# A minibinder at the surface of an iron-sulfur cluster assembly protein

The binder covers a patch of the iron-sulfur cluster assembly accessory protein from Liberibacter africanus. The patch joins the target's N-terminal methionines to a short helical stretch bearing lysines, a proline and a tyrosine, and to the loop that follows. The 67-residue minibinder meets it mainly with its first two helices.

Target: MPMIKITDAAAMQIKHILESNSDKKALRIAINGGGCSGFSYKFDLESERYDDDVVFEKDGAQIFIDKKSLPYLINSEVDFVDNFLSKSFQIRNPNAKSNCGCGTSFSI

Starting binder: DDEEMEEFLAEAKEIFREFVEEGEYDLAKLFREQMKEMLKENTEDEEDVEELIEWLEDIIAEIYKNR

Co-folded model of the target and the binder:
């Protein structure tokens, strides 16, 4: 039972991006923010795994999440949406009290 | 799968212990609550949820004893 779920679409997109960025080996997901306005997700391409990273893998796609961000992401699903409104990674958290439509911000 | 569950719990306990040892008590509390909610959603066995809760409480008690 994984702490983080990764959709097939997200895994495919991660591998696709990494093919064009050969010096990178994973997608990093981190939490920005704090205070009364809420939190947001940050997505970066990463070349190094640090000691405090937790690694999630699906079909050869790797995601690095630093330990301090992990509590905000437990039971979440990482997806990639490509439609006429959006082309982005999205985080779906069933326990969040609010999420933006693009999946880049939330509150608890 | 019992082996997958045991690996999950072992990883969870180590991450929680690290948060408490580093003084990240707010993150430790958040981590514990999110793990409890995840287990409630992903298992029908209430004894497994209670076992996790007891294990996390034992870690807290151990840390207080060493302080």
């Amino acid at each position: 039972m994984p702490m983080i779920k990764i959709t097939d679409a997200a895994a495919m997109q991660i591998k696709h991006i990494l093919e064009s960025n050969s010096d990178k080996k994973a997608l990093r997901i981190a939490i920005n923010g704090g205070g009364c306005s809420g939190f947001s997700y940050k997505f970066d391409l990463e070349s190094e795994r640090y000691d405090d990273d937790v690694v999630f893998e699906k079909d050869g796609a790797q995601i690095f999440i630093d330990k301090k961000s992990l509590p905000y992401l437990i039971n979440s699903e990482v997806d990639f949406v490509d439609n006429f409104l959006s082309k982005s990674f999205q985080i779906r958290n069933p326990n969040a009290k609010s999420n933006c439509g693009c999946g880049t911000s939330f509150s608890i | 799968d019992d082996e997958e569950m045991e690996e999950f719990l072992a990883e969870a306990k180590e991450i929680f212990r690290e948060f408490v040892e580093e003084g990240e008590y707010d993150l430790a509390k958040l981590f514990r609550e999110q793990m409890k909610e995840m287990l409630k959603e992903n298992t029908e066995d209430e004894e497994d949820v209670e076992e996790l809760i007891e294990w996390l409480e034992d870690i807290i008690a151990e840390i207080y004893k060493n302080r």

All structures and outcomes here are computed predictions, and real binding may differ. Each design is compared with its parent, the best design so far.

## Helix 2 and its surroundings

Does L27→E make the binder–target association less stable?

Result: Yes, predicted stability falls, so the parent stays. In helix 2, binder L27 rests against target K68 and Y72, whereas glutamate only grazes K68 and P71. A negative charge near the lysine apparently cannot replace the lost nonpolar packing.

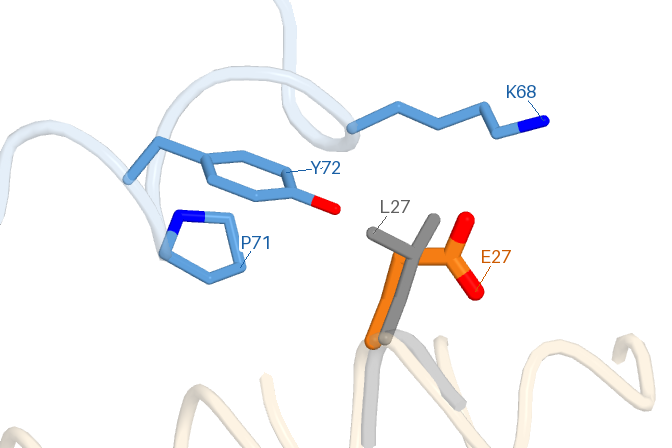
L27→E beside target K68, P71 and Y72, with the old side chain gray, the new one orange and target residues blue. Throughout, dashed lines are the polar contacts of just the one model drawn; the text follows the consensus of the predictions, so the two can differ.

After Q34→W, does the binder bind more or less avidly?

Result: Far less avidly, by prediction, and the mutation is dropped. Binder Q34 in helix 2 lies against target I74. With tryptophan, the binder cannot be placed reliably, perhaps because the ring is too bulky here.

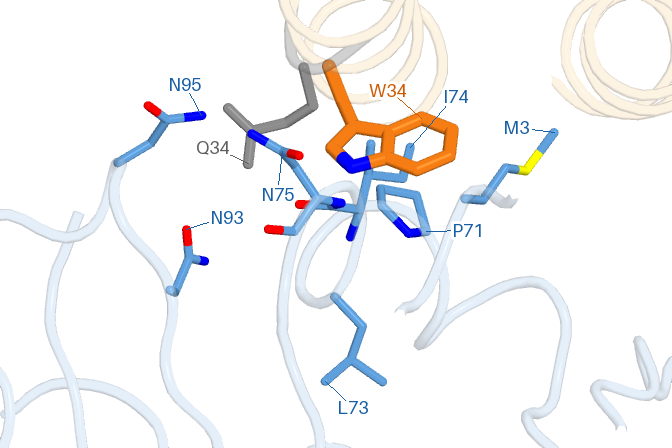
Q34→W overlaid on the parent's pose, near target I74 and N75.

What do E11→D and M38→Q together do to binding?

Result: They leave predicted binding about the same, and neither is kept. In helix 1, the shorter D11 loses most of the binder's contact with target M3 at this position. In helix 2, binder Q38 retains methionine's contacts with target M1, I74 and N75, loses M3, and hydrogen-bonds to the P2 backbone. Binder L39 also replaces E4 in packing against target M1. Gains and losses may balance.

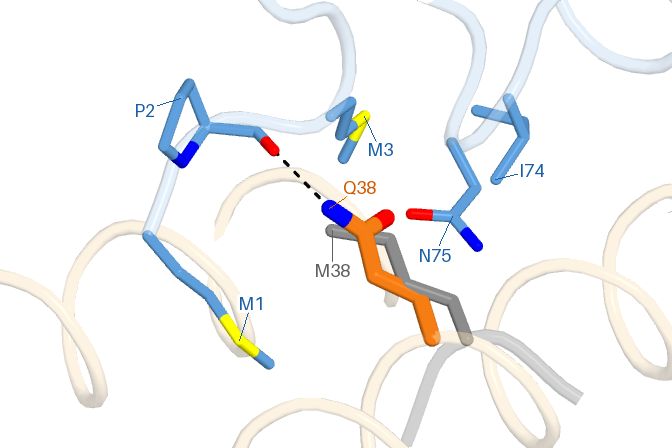
M38→Q among target M1, P2, M3, I74 and N75.

## Helix 1, the connecting loop and nearby helix 2

Does E24→D destabilize the association?

Result: No, modelled stability is about the same, and the parent stays. This binder loop residue keeps its salt bridge to target K68 but stops packing against it, suggesting that the packing is dispensable. Elsewhere, binder Q34 reaches target N95, and binder L39 takes over E4's packing against target M1.

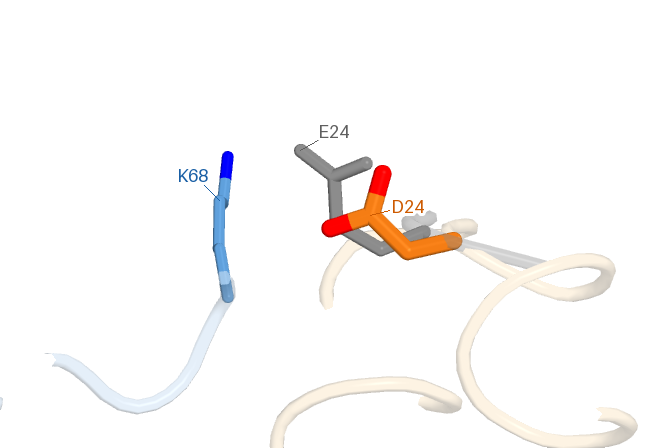
E24→D beside target K68.

With E4→R and E22→P, is binding more or less avid?

Result: Much less avid, as modelled, so both are discarded. In the parent's helix 1, E4 touches target M1 and hydrogen-bonds to its backbone, while E22 forms a salt bridge with target K67. No dependable arrangement emerges for the new design. Proline may distort the helix, or the charge reversal may be unfavorable, but their effects cannot be separated.

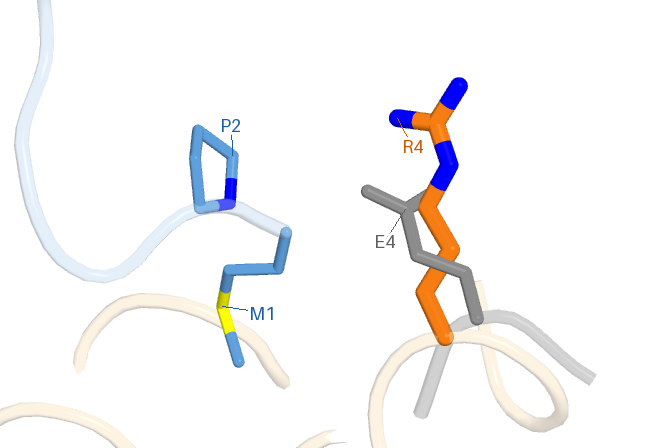
E4→R overlaid on the parent's pose, near target M1 and P2.

What does E11→D alone do to binding?

Result: It leaves predicted binding essentially unchanged and is not adopted. Binder E11 lies against target M3, which aspartate, one carbon shorter, scarcely reaches. That contact seems to contribute little.

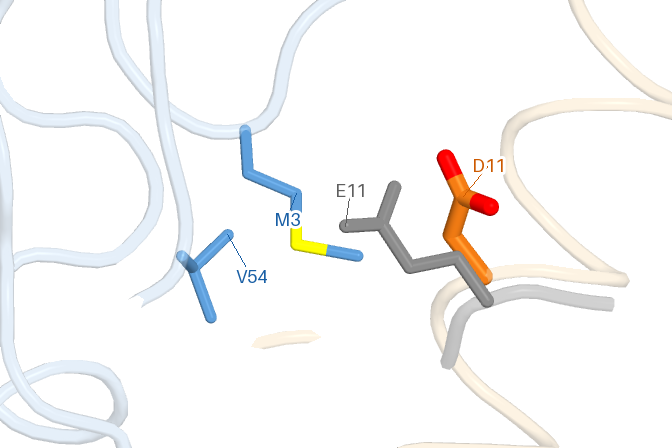
E11→D near target M3 and V54.

Do E24→P and L30→E make the association less stable?

Result: Yes, computed stability drops sharply, and neither is kept. The parent's E24 packs and pairs its charge with target K68, and its L30 in helix 2 covers target P71, Y72 and I108. The new design's placement is uncertain. Proline removes a charge and constrains the loop, while glutamate brings charge to a largely nonpolar patch; either could be responsible.

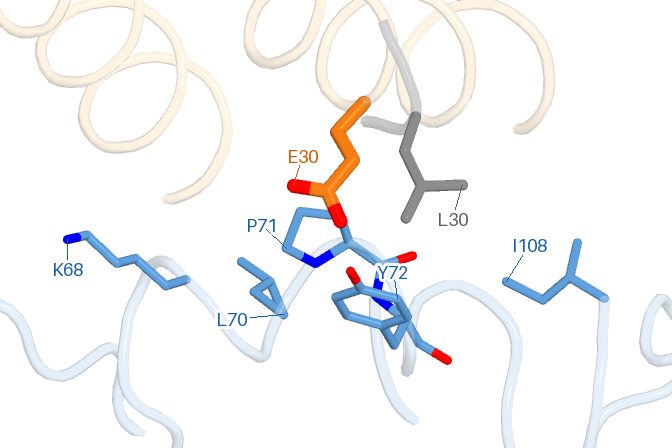
L30→E overlaid on the parent's pose, near target P71, Y72 and I108.

After F8→W and E22→W, does the binder hold the target more or less avidly?

Result: Far less avidly, the prediction suggests, so the parent stays. Binder F8 in helix 1 sits against target M1 and M3, and binder E22 pairs with target K67. With both tryptophans, no trustworthy complex emerges. Crowding at the methionines is plausible, but neither mutation is tested alone.

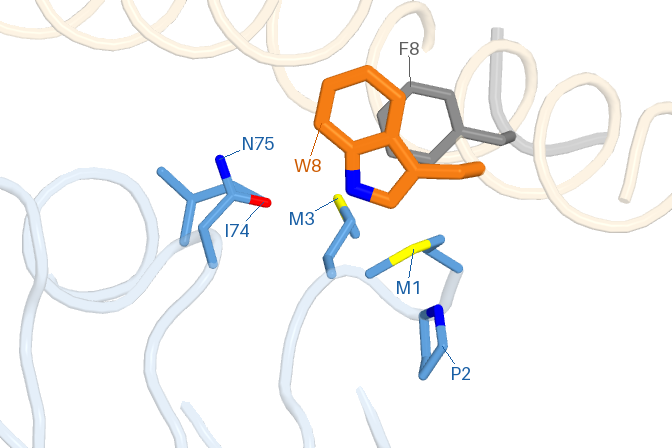
F8→W near target M1, P2 and M3.

## The nonpolar face and the target's N-terminus

What does F31→T do to binding?

Result: It greatly impairs predicted binding and is rejected. Binder F31 in helix 2 presses against target P71 and I74. With threonine, the binder has no well-defined position, probably because a small polar side chain cannot fill the ring's space.

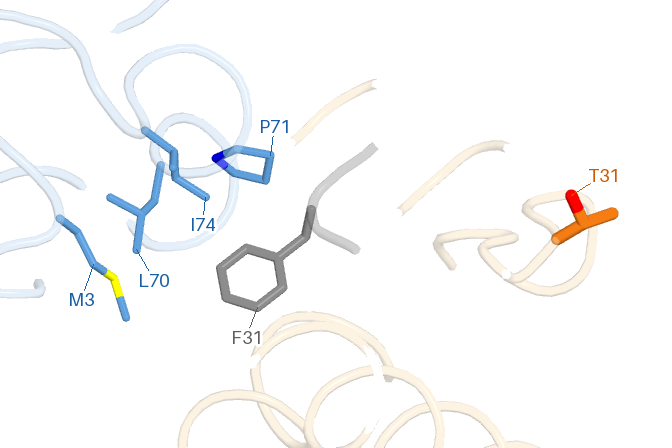
F31→T overlaid on the parent's pose, near target M3, L70, P71 and I74.

Does F8→M make the association less stable?

Result: No, it is predicted to become more stable, and this design becomes the parent. Binder F8 touches target M1 and M3, whereas M8 touches only M3. Binder F31 gains contact with target L70, and binder M38 loses target M1. Flexible methionine may let the neighboring nonpolar groups settle more comfortably.

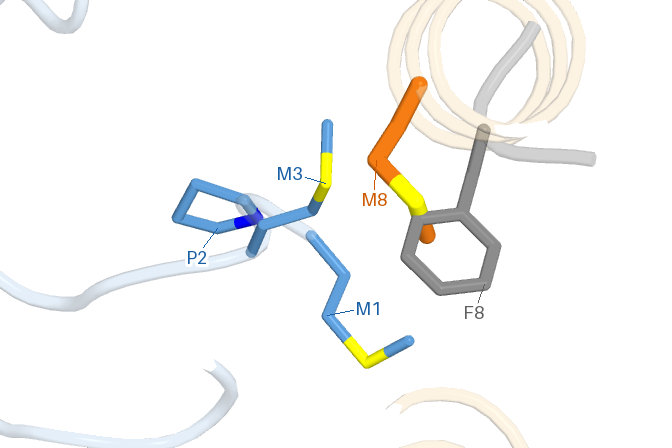
F8→M beside target M1, P2 and M3.

After I15→R, is the target bound more or less avidly?

Result: Much less avidly, as computed, so isoleucine stays. In this parent, I15 in helix 1 contacts target V54. Arginine leaves the binding geometry unresolved, likely because a long, charged side chain fits poorly against this nonpolar spot.

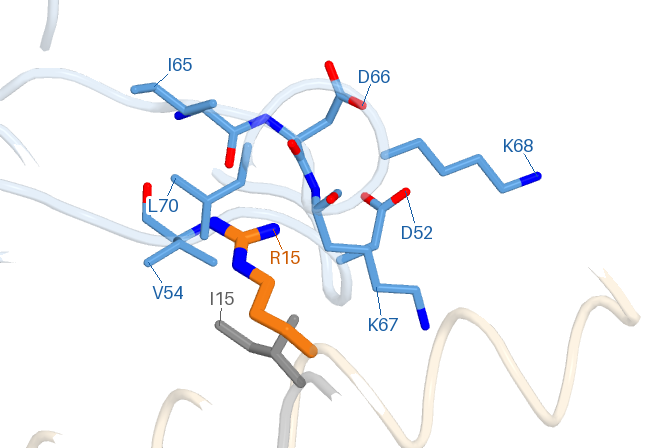
I15→R overlaid on the parent's pose, near target D52, V54 and K67.

How does T43→I affect binding?

Result: It enhances predicted binding and joins F8→M in the parent. Binder T43, in the loop after helix 2, makes no consistent target contact, and isoleucine only brushes target M1. Extra nonpolar surface may help, but so faint a contact does not fully explain the gain.

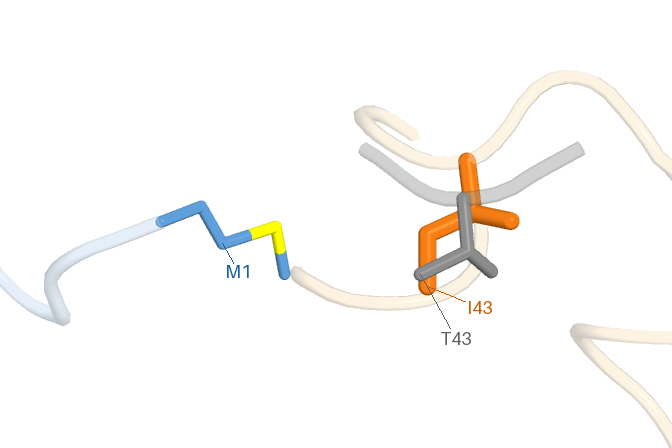
T43→I beside target M1.

## Around the target's lysines and helical stretch

Does E22→D destabilize the complex?

Result: No, expected stability is about the same, and the mutation is not kept. Binder D22 preserves glutamate's salt bridge with target K67, so either acid can reach it. Binder E24 stops packing against target K68, at no evident cost.

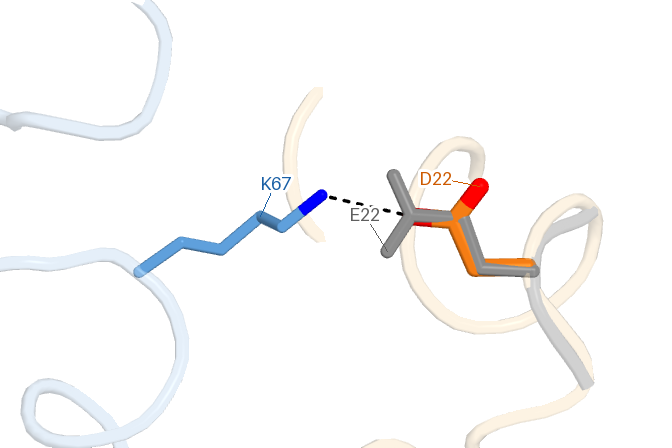
E22→D beside target K67.

Following E22→A and M35→L, is binding more or less avid?

Result: Apparently neither; modelled binding looks unchanged, and the parent stays. Binder A22 gives up the salt bridge with target K67. In helix 2, binder L35 only skims target M3 and I74, where methionine packs, and binder E24 again loses its packing against target K68. These contacts appear dispensable, so the lost salt bridge alone is unlikely to explain the earlier setbacks involving position 22.

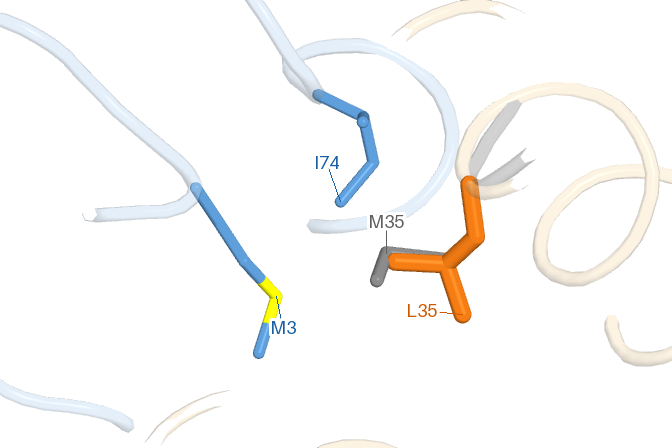
M35→L near target M3 and I74.

What do E18→W and L30→R do to binding?

Result: Together they enhance predicted binding, and both are carried forward. In helix 1, binder E18 packs and forms a salt bridge with target K67; W18 instead lies against K67 and K68, whose long carbon chains can suit an aromatic ring. Binder R30 keeps leucine's contacts with target P71 and Y72 and adds a hydrogen bond to the P71 backbone. Meanwhile, binder I15 gains target M3, and binder E22 loses its salt bridge. The benefit could come from either mutation or both.

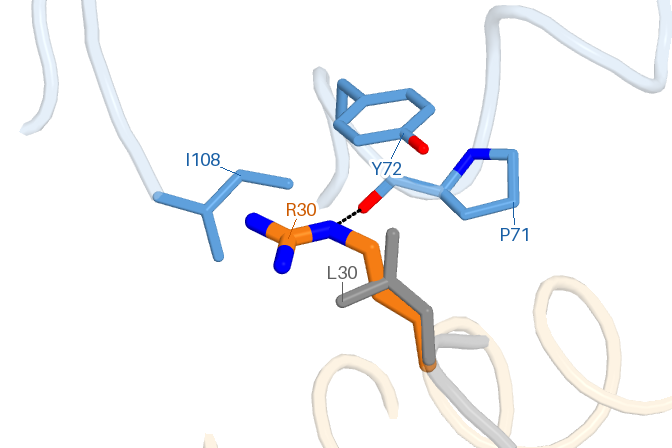
L30→R near target P71, Y72 and I108.

Does F19→Y make the association less stable?

Result: No, computed stability is about the same, so phenylalanine stays. In the binder's helix 1, either ring rests against target K67 and P71. Tyrosine adds a hydrogen bond to the K67 backbone, while binder E24 loses packing against target K68. The new bond may merely repay the cost of taking a hydroxyl out of water.

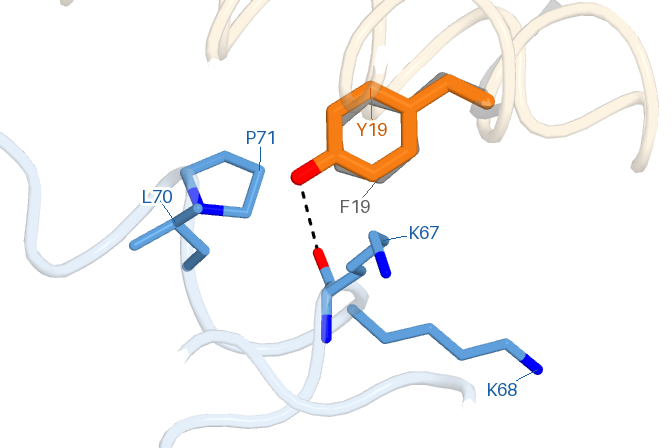
F19→Y among target K67, K68, L70 and P71.

## The whole interface

The best design carries F8→M, E18→W, L30→R and T43→I. It is predicted to bind far better than the starting binder, with a confidently modelled interface.

Final binder: DDEEMEEMLAEAKEIFRWFVEEGEYDLAKRFREQMKEMLKENIEDEEDVEELIEWLEDIIAEIYKNR

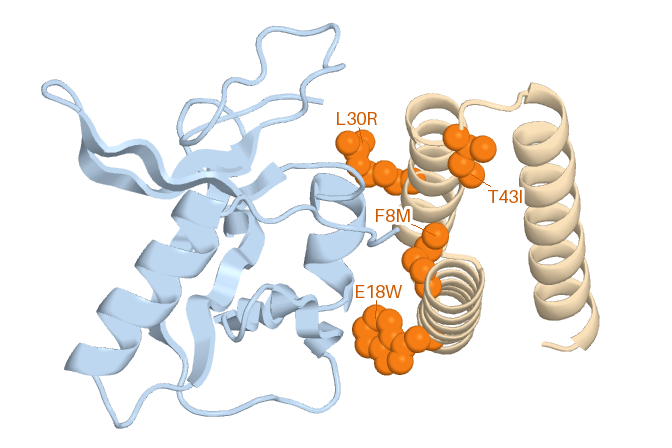
The final complex, with the target pale blue, the binder pale orange and the mutated side chains as orange spheres.

The predictions favor a nonpolar binder face over target M1, M3, V54, P71, Y72 and I74. On the binder, that means flexible methionine at 8, aliphatic residues at 15 and 27, aromatic rings at 19 and 31, and isoleucine at 43. They also favor binder W18 and R30 as a pair, placing a ring against the target's lysines and a hydrogen-bond donor by its P71 backbone.

Binder positions 11, 22 and 24 tolerate a shorter acid, and added hydrogen bonds do not always help. The predictions disfavor arginine at 15, glutamate at 27, threonine at 31 and tryptophan in place of glutamine at 34. They also argue against E4→R with E22→P, E24→P with L30→E, and F8→W with E22→W, though only as pairs.